The chemical problem at this site is how to cover a patch of leucines and a tyrosine while satisfying the charged side chains and exposed backbone around it. The target is a putative Se/S carrier protein-like domain-containing protein from Bacillota, possibly just one domain of it, and the binder is a nanobody. All structures and changes in binding here are computed, not measured.

Target: MRPKKLQCVVTFQTTTEAMTFEKVAKAAGLSGRIIPLPRAIAAGCGLAWKEDPKYRVLLERLINEHNLVYNKIYELVI

Starting nanobody: EVQLVESGGGLVQPGRSLTLSCAASGSTLSGNLPGWYRQAPGKQRELVAAIAGSITGYADSVKGRFTISRDNAKNSIYLQMNSLRPEDTALYYCARQRSSYTPDLYWGQGTQVTVSS

A model of the two together, with the target as the first chain:
């Protein structure tokens, strides 16, 4: 059984938002990935972006620089 | 085999500046989330600064004082540290991803920075 760790989770309203976010984040070299939306979260899209919390500062810069659309950023143990 | 070699550490007085260098061999730094980390005595290693594509990110404790830069021709990254404080005392490590989209990092051996009167 894999131990759970604190993660930064970005949620979306639409699949298009999620796919756009993934494309831009991967192009920037971020090591996160798309995951199924954690059950604890209600959002319009069943996909989320998972990232190591130490890179949250880079995520926030990426969102601002590329005007990425997202719902909310959570920090969750998953 | 990838090797990362840090240099430029030392003992300095508060308010002074240092520049750290990290040279890589065996593979490129570009595109693999190159960054600087530090570990103070009794604390966990923390991210100080990193480069992701065209953007840079900084820990709040160093923002406005430290600047990360990259020279792809020399396969190197740098950390310009201005207005140093005693709390910046730590072993500073250079690191990069082992490959794209992996949490695994290659680490250097570290260079000590001590800020003291």
């Amino acid at each position: 059984m894999r131990p759970k760790k604190l993660q930064c989770v970005v949620t979306f309203q639409t699949t298009t938002e999620a796919m756009t976010f993934e494309k831009v984040a991967k192009a920037a070299g971020l090591s996160g990935r798309i995951i199924p939306l954690p059950r604890a979260i209600a959002a319009g899209c069943g996909l989320a972006w998972k990232e190591d919390p130490k890179y949250r500062v880079l995520l926030e810069r990426l969102i601002n620089e590329h005007n990425l659309v997202y719902n909310k950023i959570y920090e969750l143990v998953i | 085999e990838v090797q990362l070699v840090e240099s430029g550490g030392g003992l300095v007085q508060p308010g002074r500046s240092l520049t750290l260098s990290c040279a890589a061999s065996g593979s490129t730094l570009s595109g693999n989330l190159p960054g600087w980390y530090r570990q103070a005595p009794g604390k966990q290693r923390e991210l100080v600064a990193a480069i992701a594509g065209s953007i840079t990110g900084y820990a709040d404790s160093v923002k406005g004082r430290f600047t990360i830069s990259r020279d792809n021709a020399k396969n190197s990254i740098y950390l310009q540290m201005n207005s140093l404080r005693p709390e910046d005392t730590a072993l500073y490590y250079c690191a990069r991803q082992r490959s794209s989209y992996t949490p695994d990092l290659y680490w250097g051996q570290g260079t000590q920075v001590t800020v003291s009167s």

Numbering is sequential along each chain, with no antibody scheme. Initially, the binder's CDR1 and CDR2 cover target Leu30, Tyr55, Leu58 and Leu62, while CDR3 reaches target Lys26 and Ser31.

What Leu33Ile+Pro103Ser does to predicted binding is strengthen it greatly. In CDR1, Ile33 keeps leucine's contact with target Tyr55 but loses Gly29 and Leu30. In CDR3, where proline had no lasting contact, Ser103 hydrogen-bonds to target Asp52 and makes a backbone hydrogen bond with Lys54. Those bonds may explain the gain, though neither substitution is tested alone. Both enter the running best.

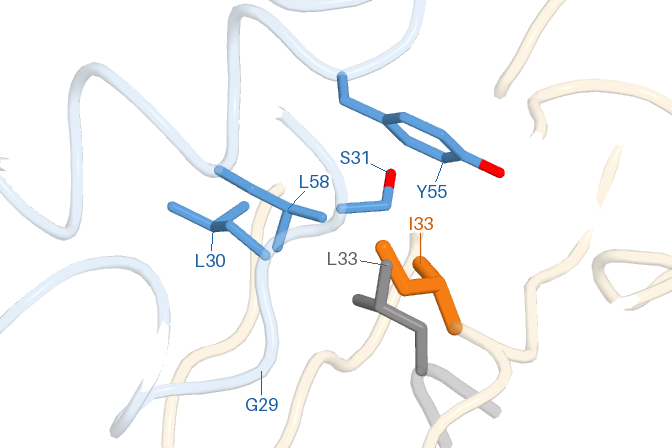
Leu33Ile near target Gly29, Leu30 and Tyr55, with the old side chain gray, the new one orange and target residues blue. The close-ups each come from a single predicted structure, whose polar contacts are dashed; the description keeps to bonds found in a majority of the models.

Here Gly53Asn+Ile55Leu+Ser103Glu+Leu105Ile keeps predicted binding about steady. Glu103 trades serine's bonds for a salt bridge to target Lys5 and a hydrogen bond to Gln7. In CDR2, Asn53 rests against target Ala28 without glycine's backbone bond, and Leu55 still covers target Leu58 and Leu62. Gains and losses plausibly cancel, and the running best stays.

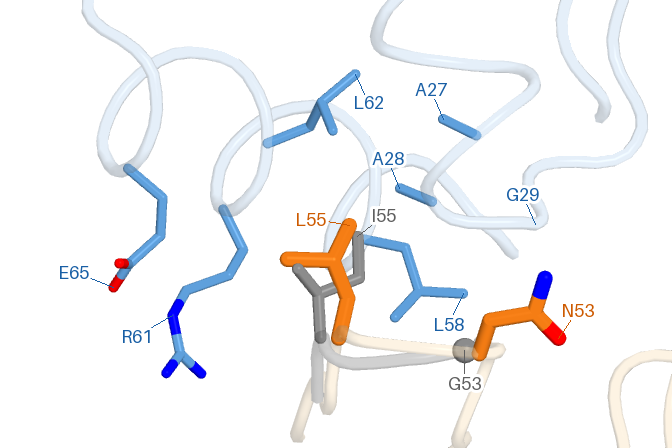
Ile55Leu and Gly53Asn beside target Ala28, Leu58, Arg61 and Leu62.

Introduce Gln97Pro+Ser100Pro and what you get is a decline in predicted binding. The binder's Gln97 hydrogen-bonds to target Ser31 and lies against Tyr55, whereas Pro97 only grazes that tyrosine. Position 100 makes no stable contact either way. Binder Ser103 also loses target Asp52, suggesting that the prolines reshape CDR3. The design is set aside.

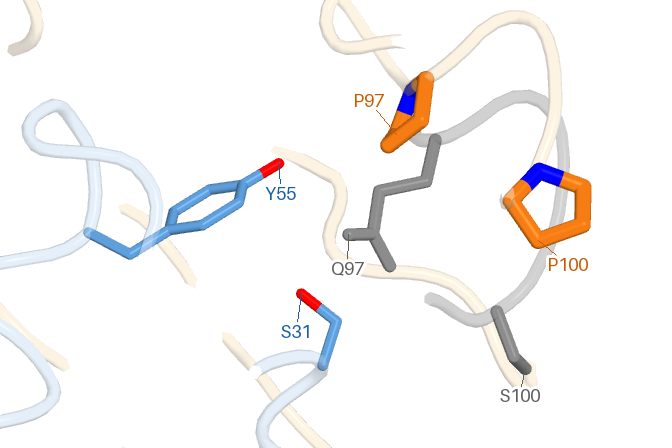
Gln97Pro and Ser100Pro with target Ser31 and Tyr55.

Next to the running best, the Ile33Leu+Gln97Arg+Ser100Pro variant is predicted to bind worse. Arg97 gives up target Tyr55 but keeps the Ser31 bond and adds one to the Gly29 backbone, while Leu33 picks up target Leu30. Further contacts appear elsewhere, so the contacts don't explain the decline. Nothing is kept.

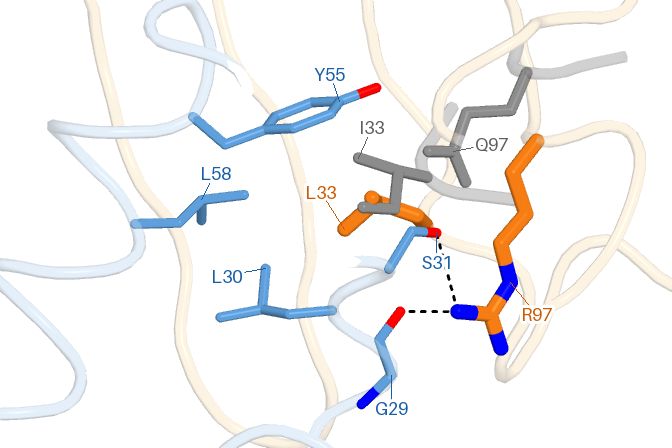
Ile33Leu and Gln97Arg near target Gly29, Leu30, Ser31 and Tyr55.

In the modelled complex, the Ala52Ile+Ser103Pro variant binds far less favorably than the running best. It cannot be placed reliably, so only the old contacts offer clues. Binder Ala52 sits just within reach of target Ala28, Gly29, Leu30 and Leu58, where isoleucine may not fit. Proline, meanwhile, removes the hydroxyl and backbone NH of binder Ser103. Either could be responsible.

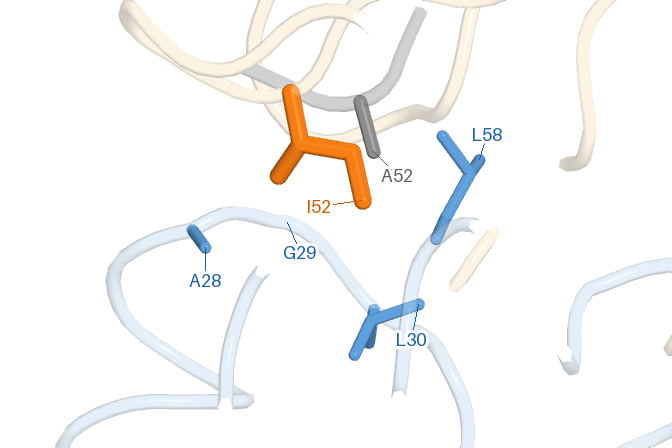
Ala52Ile among target Ala28, Gly29, Leu30 and Leu58.

With Gly53Arg+Gln97Pro+Ser100Pro, the binder's computed affinity rises. Arg53 keeps glycine's backbone bond to target Ala28, lies against Gly29, and adds hydrogen bonds to the backbone of Lys26 and Ala27. A target helix ends here, and its exposed carbonyls should suit a positively charged donor. Since the two prolines alone did worse, the credit goes to arginine. All three substitutions are carried forward.

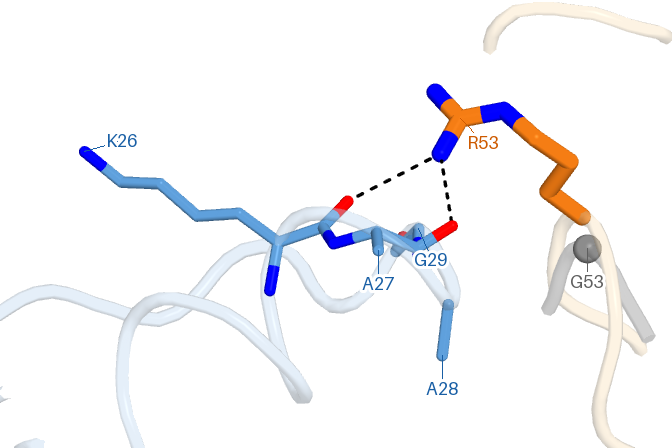
Gly53Arg beside target Lys26, Ala27, Ala28 and Gly29.

What Ile33Leu+Ala52Ile+Ser103Pro+Leu105Gln does to expected binding is weaken it sharply. No dependable arrangement emerges. In the running best, Ile33 covers target Leu30, Tyr55 and Leu58, while binder Ala52, Ser103 and Leu105 meet target Gly29, Lys5 and Lys54 respectively. The design repeats the Ala52Ile+Ser103Pro pair, which may be enough to explain the loss.

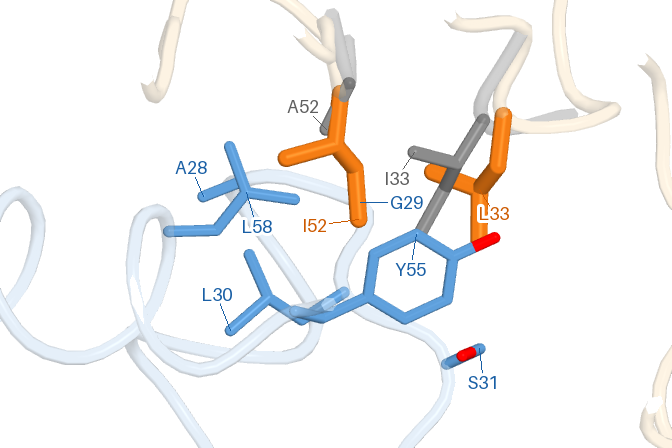
Ile33Leu and Ala52Ile, laid onto the earlier design's pose, near target Gly29, Leu30, Tyr55 and Leu58.

Here Ala50Phe+Ile55Asp+Thr56Gln lowers predicted binding steeply. The new geometry is uncertain, but all three CDR2 residues had partners: Ala50 against target Leu58, Ile55 against target Arg61 and Leu62, and Thr56 hydrogen-bonded to that arginine. Phenylalanine may crowd the interface, and burying aspartate beside leucine would carry a desolvation cost.

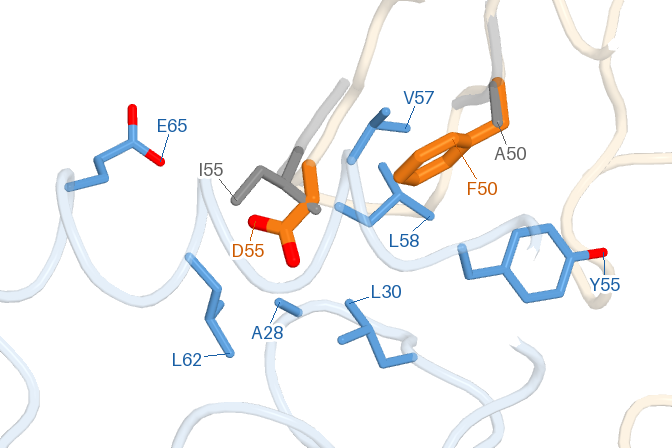
Ile55Asp and Ala50Phe, overlaid on the earlier design's pose, with target Tyr55, Leu58, Leu62 and Glu65.

Introduce Ala52His+Arg53Gly+Pro97Ser and you get a large drop in computed binding. The complex has no trustworthy structure. Glycine cannot supply arginine's side-chain bonds to the target helix, and histidine may be too bulky where alanine meets target Gly29. Binder Pro97 had little contact to lose.

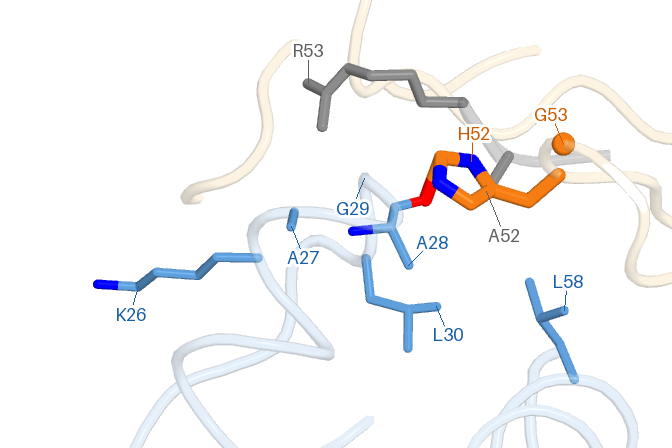
Ala52His and Arg53Gly near target Lys26, Ala27, Ala28 and Gly29.

Next to the running best, the Ala50Leu+Arg53Lys+Pro100Ala+Leu105Asn variant is expected to bind about equally well. Lys53 retains only the backbone bond to target Ala28, but Leu50 reaches target Tyr55 as well as Leu58, and Asn105 replaces packing against target Lys54 with a hydrogen bond. These additions may offset the loss of arginine. The running best is unchanged.

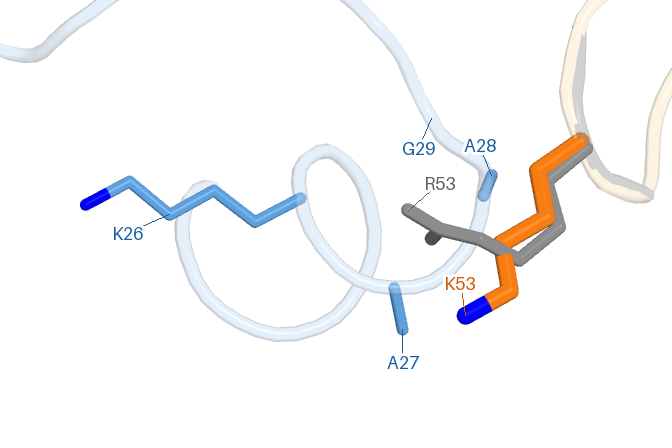
Arg53Lys alongside target Lys26 through Gly29.

In the modelled complex, the Ile55Ser+Thr56Glu variant binds much less favorably than the running best. It finds no convincing placement. Serine offers little to replace isoleucine's packing against target Arg61 and Leu62, and glutamate, although opposite in charge to Arg61, may not reproduce threonine's hydrogen bonding. Positions 55 and 56 again change together, so their effects cannot be separated.

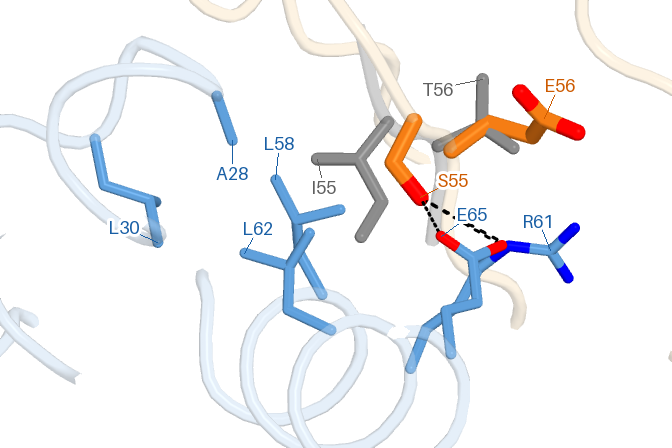
Ile55Ser and Thr56Glu near target Leu58, Arg61, Leu62 and Glu65.

When the binder is modified through Ile33Leu+Ser54Phe, its predicted affinity falls. Leu33 exchanges target Leu58 for Ser31. Phe54 leans on target Ala27, Ala28 and His66 but lacks serine's backbone bond to Ala28, and binder Ala52 and Arg53 both lose target Gly29. The added aromatic surface apparently fails to repay these losses.

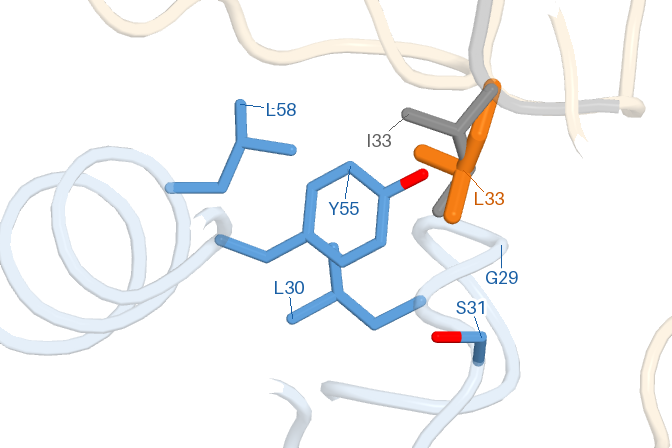
Ile33Leu with target Leu30, Ser31, Tyr55 and Leu58.

What Ala52Tyr+Arg53Tyr+Ile55Asn+Leu105Ala does to modelled binding is weaken it severely. Without a reliable structure, the causes are guesses. The design puts a large ring where alanine meets target Gly29, removes the arginine at the helix end, and gives up hydrophobic side chains that touched target Leu62 and Lys54.

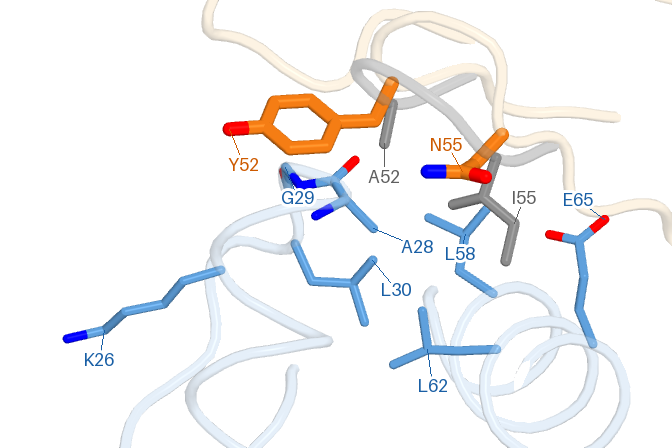
Ala52Tyr and Ile55Asn, placed on the earlier design's pose, beside target Gly29, Leu30, Leu58 and Leu62.

Here Asn32Leu+Arg98Val+Tyr101Asp+Ser103Arg raises predicted binding. Where Ser103 only hydrogen-bonds to target Lys5, Arg103 forms a salt bridge with target Asp52 and hydrogen bonds to Gln7 and the Leu6 backbone. It also lies against Lys5, despite their like charges. The other three positions make no persistent contact before or after, so arginine is the likeliest contributor, though indirect effects remain possible. All four join the running best.

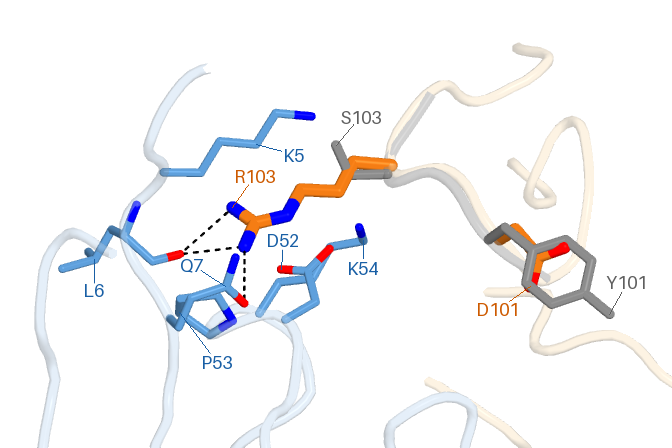
Ser103Arg and Tyr101Asp with target Lys5, Leu6, Gln7 and Asp52.

Introduce Arg53Gly+Arg103Ser and what you get is a decline in expected binding. Gly53 holds only the backbone bond to target Ala28. Ser103 bonds with target Lys5 and Lys54 but loses the salt bridge and the links to Leu6 and Gln7. This supports keeping the arginines, without showing which matters more.

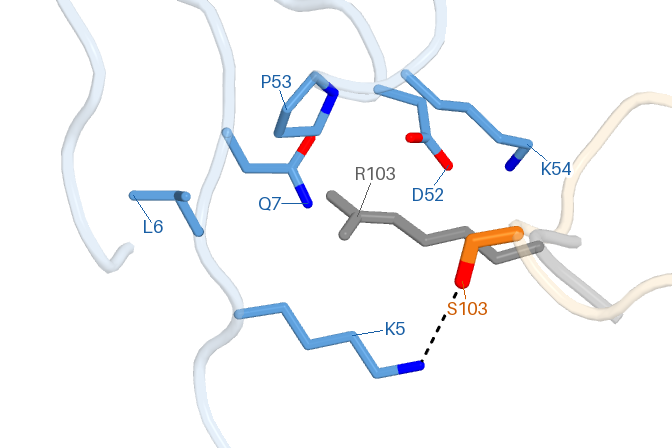
Arg103Ser near target Lys5, Gln7, Asp52 and Lys54.

Next to the running best, the Ile33Leu+Arg53Tyr+Ser54Lys variant is predicted to bind far worse. Leu33 touches target Tyr55 but neither Leu30 nor Leu58, and Tyr53 lacks arginine's bonds to target Lys26 and Ala27. Both Tyr53 and the binder's new Lys54 keep their backbone bonds to target Ala28, so that pairing seems insufficient by itself.

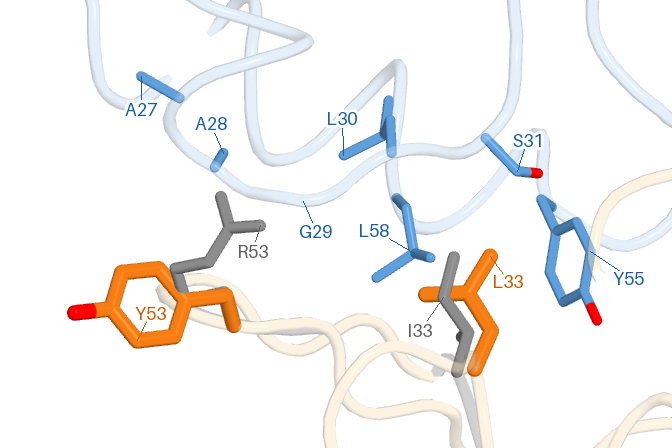
Ile33Leu and Arg53Tyr beside target Ala28, Leu30, Tyr55 and Leu58.

The best design overall is the starting nanobody with Asn32Leu+Leu33Ile+Gly53Arg+Gln97Pro+Arg98Val+Ser100Pro+Tyr101Asp+Pro103Arg. It is predicted to bind far better than the start, with a confidently modelled interface.

Its sequence: EVQLVESGGGLVQPGRSLTLSCAASGSTLSGLIPGWYRQAPGKQRELVAAIARSITGYADSVKGRFTISRDNAKNSIYLQMNSLRPEDTALYYCARPVSPDTRDLYWGQGTQVTVSS

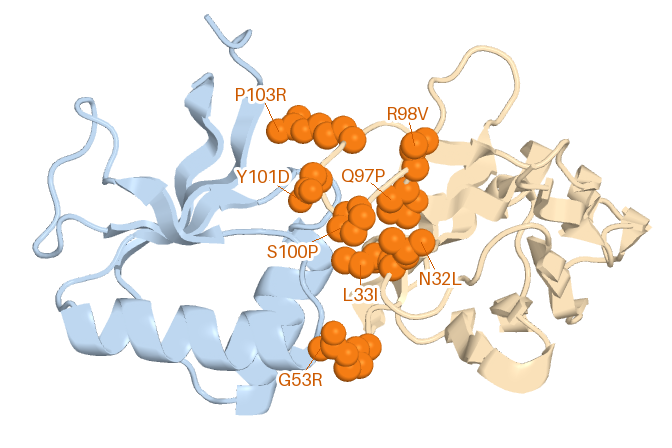
The whole final complex, with the target pale blue, the binder pale orange and side chains that differ from the start as orange spheres.

For this target, the predictions favor a hydrophobic center with polar anchors on either side. Binder Ile33 covers target Leu30, Tyr55 and Leu58, and an aliphatic residue at binder position 55 covers target Leu62, with neighboring Thr56 bonding to target Arg61. One anchor is Arg53 at the end of the target helix, where it and Ser54 pair with the backbone of target Ala28. The other is a hydrogen-bonding residue at position 103, arginine in the best design, facing target Gln7 and Asp52. Binder positions 50 and 105 appear to allow some variation.

The predictions also favor keeping alanine at binder position 52 and avoiding leucine at 33, polar residues at 55 and proline at 103. Every design that introduced one of those, or enlarged residue 52, fared worse, although always in company with other substitutions.